The nanobody covers a largely hydrophobic patch on an alpha/beta hydrolase from Mycobacteriaceae. A helix offers aromatic and aliphatic side chains, and beside it lies a pocket bordered by loops, with charged residues toward the edges of the site. All structures here are predicted, and every change in binding is a computational model's judgment of them, not a measurement.

Target sequence: DPWCRYLAANAGVTVINPDYVLAPRHRFPAAVHQIYDVVCWAAGPGRDWDGTRLCVGGQSAGGNLSTAAARLALENGGPDIALQVLHYAPLDLVTPSRDKPSTLGRRAIMKPWMSEVFDTAYIPEWARRRDRLASPAWGDNADGIAGIAPALVVTAEHDRLRDESRRYAGKLGAVGALVEYHEVAGVDHGYNIMSDAGDITRRTYARIAEHVVRATGG

Starting nanobody: QVQLVESGGGLVQPGGSLRLSCAASGFKISDYDMSWVRQAPGEGFEWVSSISYIGRTHDGDSAKGRFTTSRDDAKNTLYLQMSNLQPEDTGVYYCATLDFLFMLPQFDSWGQGTQVTVSS

Co-folded model of the target and the binder:
Amino acid sequence: DPWCRYLAANAGVTVINPDYVLAPRHRFPAAVHQIYDVVCWAAGPGRDWDGTRLCVGGQSAGGNLSTAAARLALENGGPDIALQVLHYAPLDLVTPSRDKPSTLGRRAIMKPWMSEVFDTAYIPEWARRRDRLASPAWGDNADGIAGIAPALVVTAEHDRLRDESRRYAGKLGAVGALVEYHEVAGVDHGYNIMSDAGDITRRTYARIAEHVVRATGG
Amino acid sequence: QVQLVESGGGLVQPGGSLRLSCAASGFKISDYDMSWVRQAPGEGFEWVSSISYIGRTHDGDSAKGRFTTSRDDAKNTLYLQMSNLQPEDTGVYYCATLDFLFMLPQFDSWGQGTQVTVSS
Repeated sequence: DPWCRYLAANAGVTVINPDYVLAPRHRFPAAVHQIYDVVCWAAGPGRDWDGTRLCVGGQSAGGNLSTAAARLALENGGPDIALQVLHYAPLDLVTPSRDKPSTLGRRAIMKPWMSEVFDTAYIPEWARRRDRLASPAWGDNADGIAGIAPALVVTAEHDRLRDESRRYAGKLGAVGALVEYHEVAGVDHGYNIMSDAGDITRRTYARIAEHVVRATGG
Repeated sequence: QVQLVESGGGLVQPGGSLRLSCAASGFKISDYDMSWVRQAPGEGFEWVSSISYIGRTHDGDSAKGRFTTSRDDAKNTLYLQMSNLQPEDTGVYYCATLDFLFMLPQFDSWGQGTQVTVSS
């Protein structure tokens, strides 16, 4: 993942990015527990890094897994996570895709059917989509997040998933866990990977790196 | 070697039915999420339907109520049963393995396609 490489080279810190852990066949809830196990492993003794200064973060589905791991850490009394980085993450798998408009309408890169197909692949059982580890922004699922790891929430202005991230950022703010909500103007889902956004991507990576360094004491 | 071979297309009158097959080799179809995708003459690709690895299906707007996707794990074959076909259903139909990049579908392995033509 390019932004993880950027952070490792420029910030000198350890970032756990679920995008490298997931295989396509790892589904809810096994994927969540796998990521949490990696977090616990990374926080353990005998590593080449400081396990007390871990960040967890990801893009899109990886961001969903990152915040689910942070939720498990809170609930289990697990390792301290210095920062969670949620980059255009899906945070509400319950609300139908047709109710998640984009300012680009039909030109949006994420069509309603795409999210429907992904949600079915990730969580085939409809009732499980209401789980707090799948849909933290839905309903009252965030009621138990006081004490959760500090969060940087980054969204794309035209992304169908922007509004659920804004909702969750608000809930994070209400418990003092929101470090920053940053909306990247003029871009859509996946802007930093699927298009040559150049300067926008570089500035966003630099902003994320700045927060990671601050959160880890460096 | 991963291979997908579609068959069952043909010429049919409006209102007719066809059953498309997609024979897979080199992998177990039940280990993957699979999709049917079509391309009308002069148009881009349109997603038709998907079936998850556990057998749950999801249909696109054009397929709802008329097409049924199913899978025979013993024959390693994916099916699309199409009914009440109309001229706008004309096109080449492909099956594909379905993966995701940042929640966006990626159709990784494709068959050669099978032509469906609906005309009077």

Numbering runs sequentially along each chain, not by an antibody scheme. Initially, the binder's CDR3 lies against target W113, M114, V117 and F118 on the helix and reaches the pocket around S60 and H189. CDR1 and CDR2 meet target R27 and P124. Each trial makes substitutions in the reference, the best design so far, and is compared with it.

Trial 1 makes D33->P in CDR1 and ranks far lower. The aspartate forms a salt bridge with target R27, whereas the variant cannot be placed reliably on the target. Proline removes the charge and also constrains the backbone, and either could be responsible.

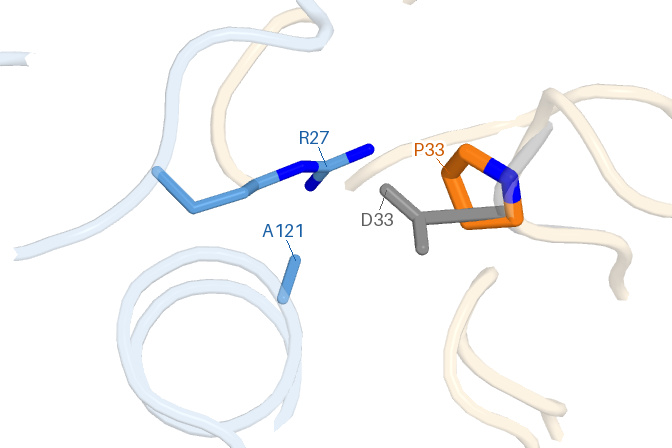
D33->P overlaid on the earlier pose near target R27 and A121, with the old side chain gray, the new one orange and target residues blue. In every panel, a dashed line is a polar contact in that particular model; the description keeps to bonds found in a majority of the models.

Trial 2 combines I54->M in CDR2 with D99->Y in CDR3, for a large predicted loss. I54 rests against target P124, while D99 has no steady partner on the target. With no dependable model of the new complex, the contacts cannot say which substitution does the harm.

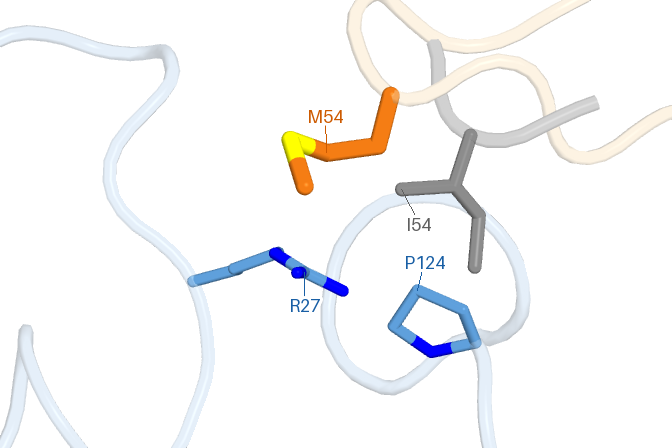
I54->M beside target R27 and P124.

Trial 3 brings S52->V and Y53->F in CDR2 together with M103->L in CDR3, and is predicted to bind far more tightly. S52 only grazes target T120, but valine sits against both T120 and A121, a small surface that plausibly suits its methyl groups. F53 keeps target R27 and adds P124. L103 retains target P90, M110 and F118, trading S115 and L161 for S60 and A61. No substitution can take sole credit, and all three enter the reference.

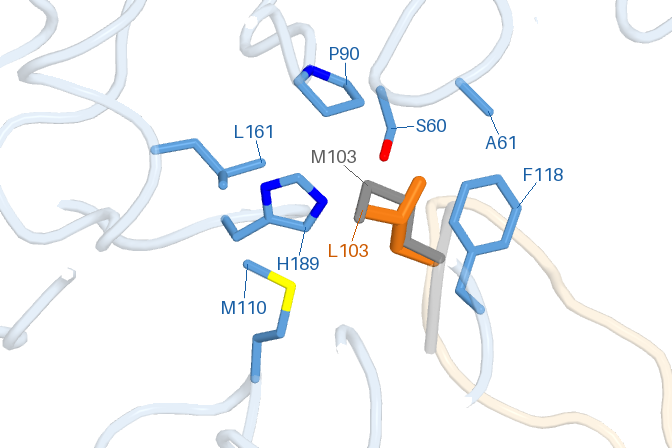
M103->L among target S60, A61, P90, M110 and F118.

Trial 4, with I54->T in CDR2 and P105->G in CDR3, underperforms heavily in silico. In the reference, I54 touches target P124 and P105 lies against W113 and M114. The variant's placement is uncertain. Both substitutions remove nonpolar surface, and glycine may also loosen the loop.

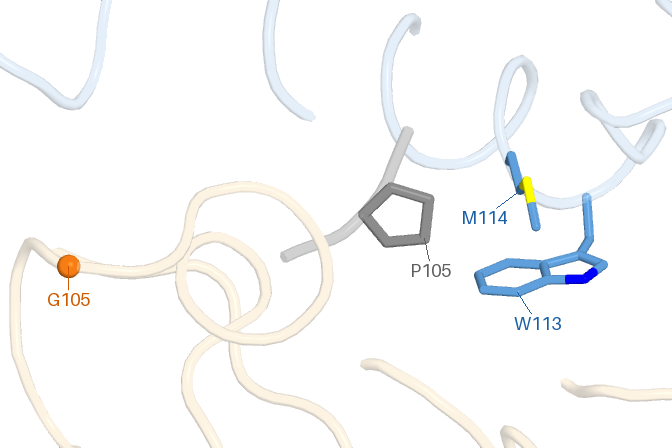
P105->G overlaid on the earlier pose near target W113 and M114.

In trial 5, D33->I alone is predicted to bind much worse. Isoleucine cannot form the salt bridge to target R27, and no trustworthy pose emerges. In this particular reference, that charge pair may help hold the binder in position.

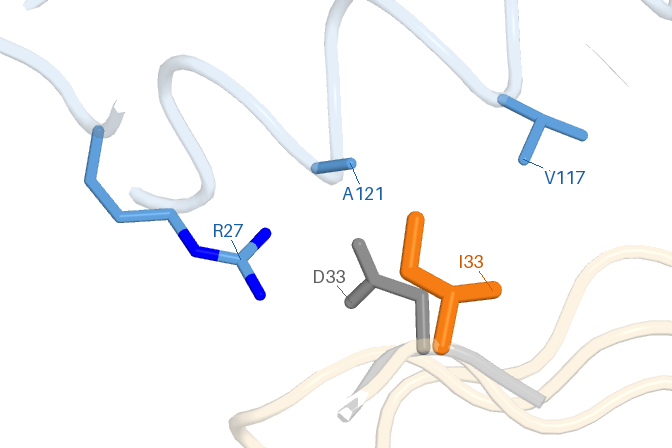
D33->I overlaid on the earlier pose near target R27, V117 and A121.

Trial 6 pairs R56->Q in CDR2 with P105->Y and ranks far lower. R56 contacts target T120 and hydrogen-bonds to the backbone of P124, although it sits near the like-charged R129. Glutamine may fall short of that bond, or tyrosine may crowd the space P105 fills against target W113 and M114. The model is too uncertain to distinguish these possibilities.

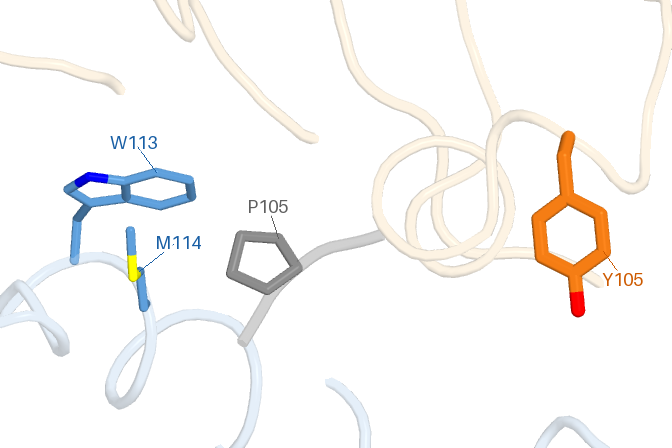
P105->Y overlaid on the earlier pose near target W113 and M114.

Trial 7 makes D31->E in CDR1, and predicted binding is essentially unchanged. D31 just brushes target R25 and R27. E31 gains a backbone hydrogen bond to R27, and binder F102 picks up target D19, but these bring no evident benefit and the reference stays.

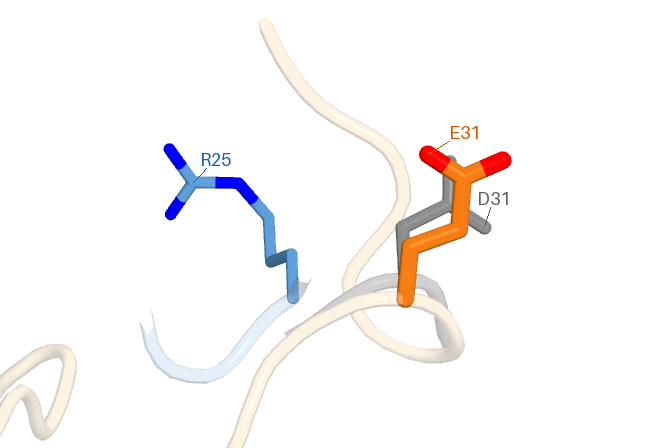
D31->E beside target R25.

Trial 8 reverses the charge with D31->K and ranks about level with the reference. Lysine makes the same backbone hydrogen bond to target R27 as glutamate. Despite the nearby arginines, side-chain charge seems to matter little at this peripheral position, and D31 is kept.

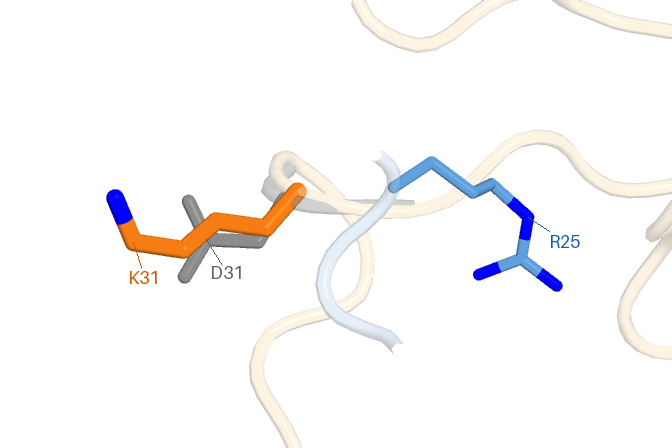
D31->K beside target R25.

Trial 9 introduces F100->W and L103->A in CDR3 and is predicted to bind more weakly. Tryptophan keeps the phenylalanine's contacts with target V117 and F118. Alanine retains only F118, giving up S60, A61, P90 and M110, and the binder shifts. An underfilled pocket is a likely explanation, though the larger ring may contribute.

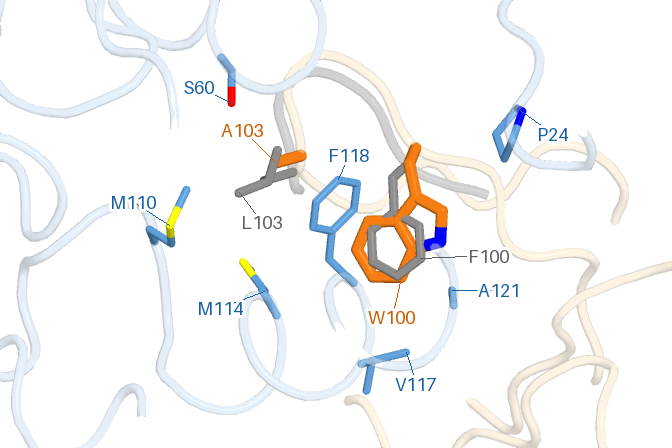
L103->A and F100->W near target S60, M110, V117 and F118.

Trial 10 combines F53->Y, L103->D and L104->A, and the predicted loss is large. No reliable pose remains. Aspartate would put a charge where leucine meets target P90, M110 and F118, and alanine would shorten the reach of L104 toward I109, M110 and M194. These look more suspect than Y53, which the starting design accommodates.

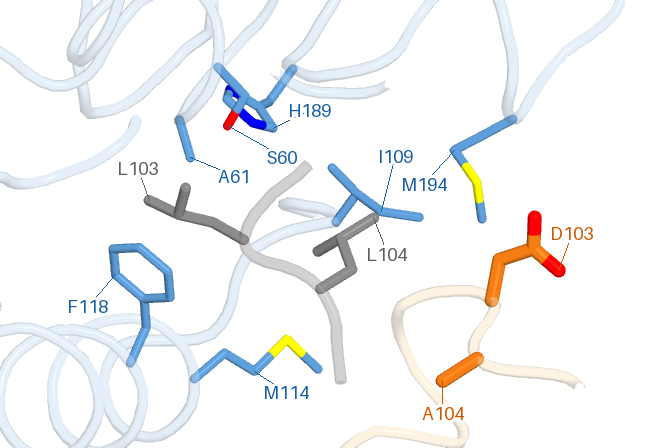
L103->D and L104->A overlaid on the earlier pose near target S60, I109, F118 and M194.

Trial 11 makes D31->S, Y32->R and V52->N, and ranks far below the reference. Position 31 has tolerated other changes, but arginine replaces a ring lying against target R25 with a like charge, and asparagine brings a polar group to V52's place at T120 and A121. Either could hurt, and the variant's contacts cannot be established.

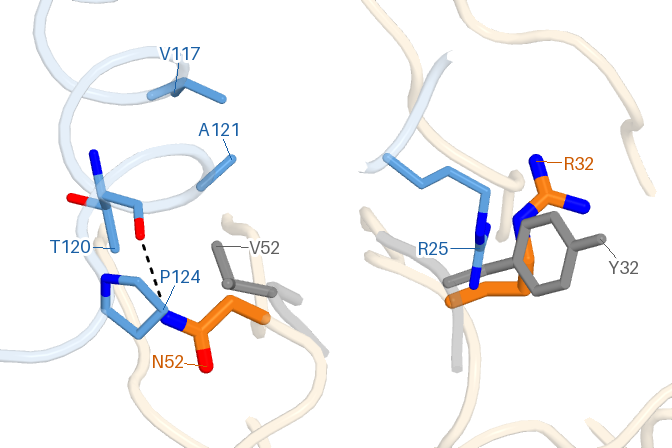
V52->N and Y32->R near target R25, T120 and A121.

With F53->R, I54->Y and L103->F, trial 12 is predicted to bind far worse. F53 touches target R27 and P124, and I54 shares the latter. Arginine could repel R27, while the new rings might be too bulky beside P124 or in the pocket. These remain guesses, because the complex is not modelled convincingly.

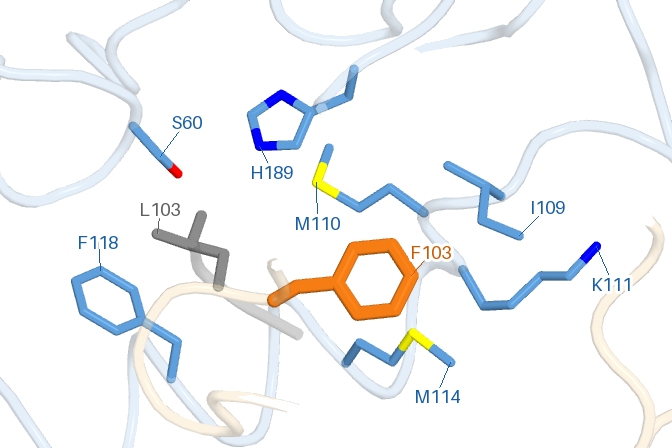
L103->F among target S60, M110, F118 and H189.

Trial 13 tests F53->L alone and underperforms by a wide margin in silico. The ring lies against target R27 and P124, and with leucine the model finds no settled pose. Hydrophobicity alone appears insufficient, perhaps because a flat aromatic face fits arginine and proline better than a branched chain does.

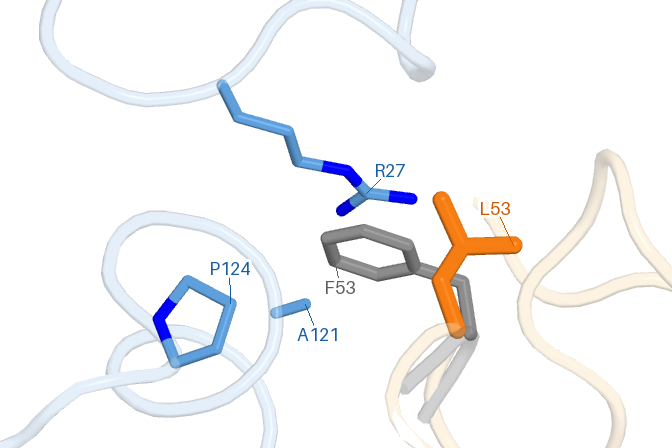
F53->L near target R27, A121 and P124.

Trial 14 joins Y32->R, S50->R and L103->Y, giving a large predicted loss. Y32 contacts target R25, S50 in CDR2 skims V117, and L103 occupies the pocket. The variant has no credible placement. A charge clash near R25, a long charged chain over V117 and an oversized ring in the pocket are all possible causes.

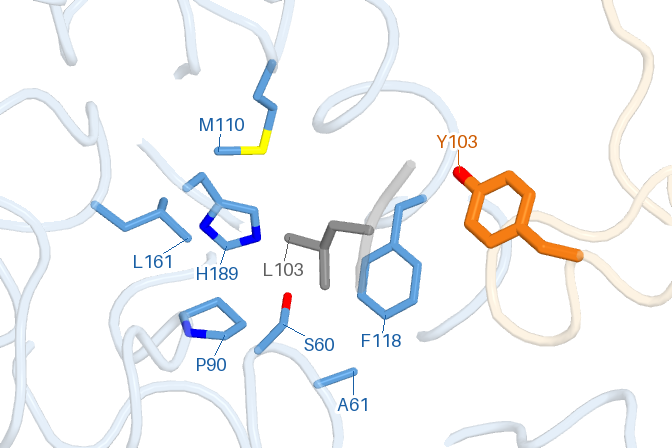
L103->Y overlaid on the earlier pose among target S60, P90, M110 and F118.

Trial 15 restores methionine with L103->M and is predicted to bind better. It keeps target P90, M110 and F118 and exchanges the leucine's contacts with S60 and A61 for S115. A flexible, unbranched chain may follow the pocket more comfortably. This also suggests that the gain in trial 3 comes from its CDR2 substitutions. M103 joins the reference.

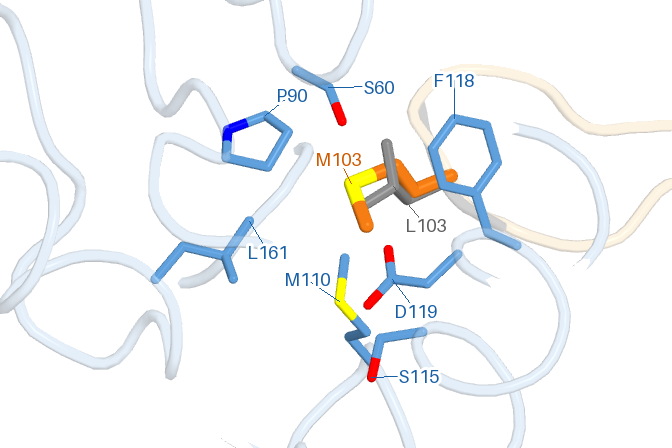
L103->M among target S60, P90, M110, S115 and F118.

Trial 16 pairs D33->I with H58->V in CDR2 and outperforms the reference in silico. I33 gives up the salt bridge to target R27 and lies against V117 and A121. V58 loses the histidine's hydrogen bond to target T120 but still touches V117 and T120, and adds E116. Binder S50 now meets target V117, F53 moves from R27 and P124 to L22 and A23, and M103 loses M110.

Nonpolar contact along the helix seems to compensate for the lost polar bonds. D33->I ranks far lower in trial 5, where the binder has H58 and L103, so its effect evidently depends on context. H58->V is not tested alone, and both substitutions are carried forward.

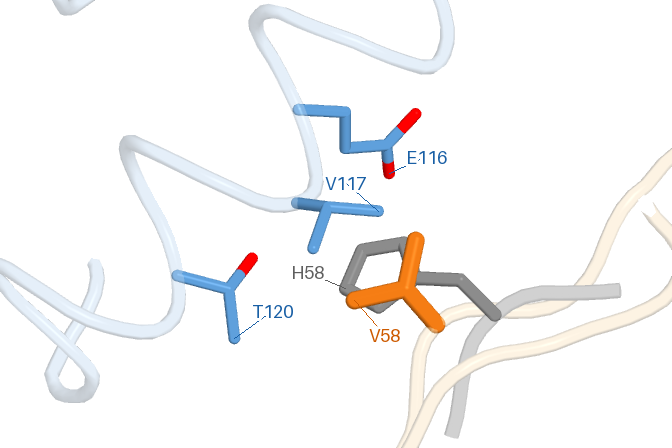
H58->V beside target E116, V117 and T120.

Trial 17 makes S30->R in CDR1 and L98->F in CDR3, and ranks lower. S30 lightly touches target P24, while arginine finds no steady partner. F98 makes fuller contact with target W113 and V117 than leucine does, but binder M103 loses A61. The ring may disturb the seating of CDR3, although the contacts do not clearly explain the result.

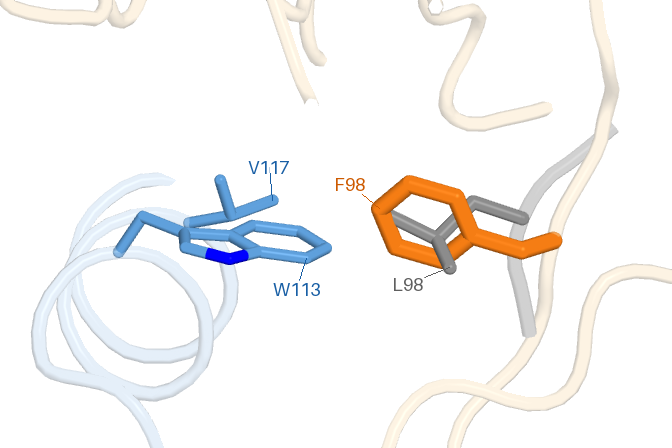
L98->F beside target W113 and V117.

The best design is the one from trial 16, which differs from the start by D33->I, S52->V, Y53->F and H58->V. It is predicted to bind far more tightly than the starting nanobody, with a confidently modelled interface.

Final nanobody: QVQLVESGGGLVQPGGSLRLSCAASGFKISDYIMSWVRQAPGEGFEWVSSIVFIGRTVDGDSAKGRFTTSRDDAKNTLYLQMSNLQPEDTGVYYCATLDFLFMLPQFDSWGQGTQVTVSS

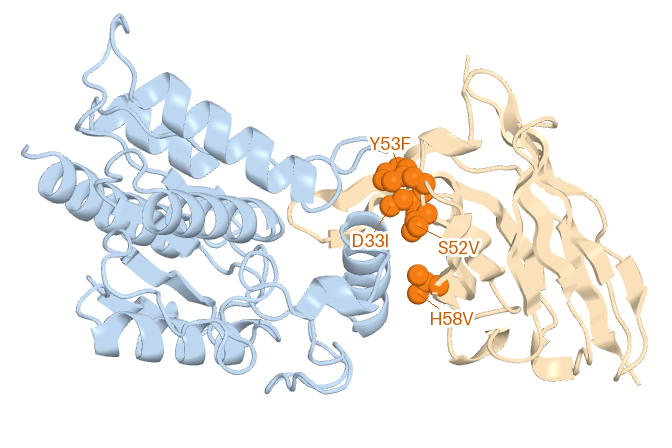
The final complex, with the target pale blue, the binder pale orange and the side chains that differ from the start as orange spheres.

The predictions favor compact nonpolar side chains along the target's helix. Binder I33, V52 and V58 together cover target E116, V117, T120 and A121, while W47, P105 and F107 gather around W113. Position 53 appears to need an aromatic ring, with leucine a poor replacement. I54 and R56 hold the edge at target P124, the arginine through a hydrogen bond to its backbone.

In the pocket, the predictions favor methionine over leucine at binder position 103, against target A61, P90 and F118. Around it, F100 meets target L22, V117 and F118, F102 makes backbone hydrogen bonds to S60 and H189, and L104 contacts I109, M110 and M194. F102 is never varied, so its importance rests on the structure alone.

Alanine, aspartate and aromatic rings at binder position 103 are best avoided, as are arginine at 32 and replacements of I54 or P105, though all of these rank lower only alongside other substitutions. Changing the charge at 31 offers no predicted gain. Proline at 33 is disfavored, and the predictions support trading that position's salt bridge for isoleucine only in the design that also carries V58 and M103.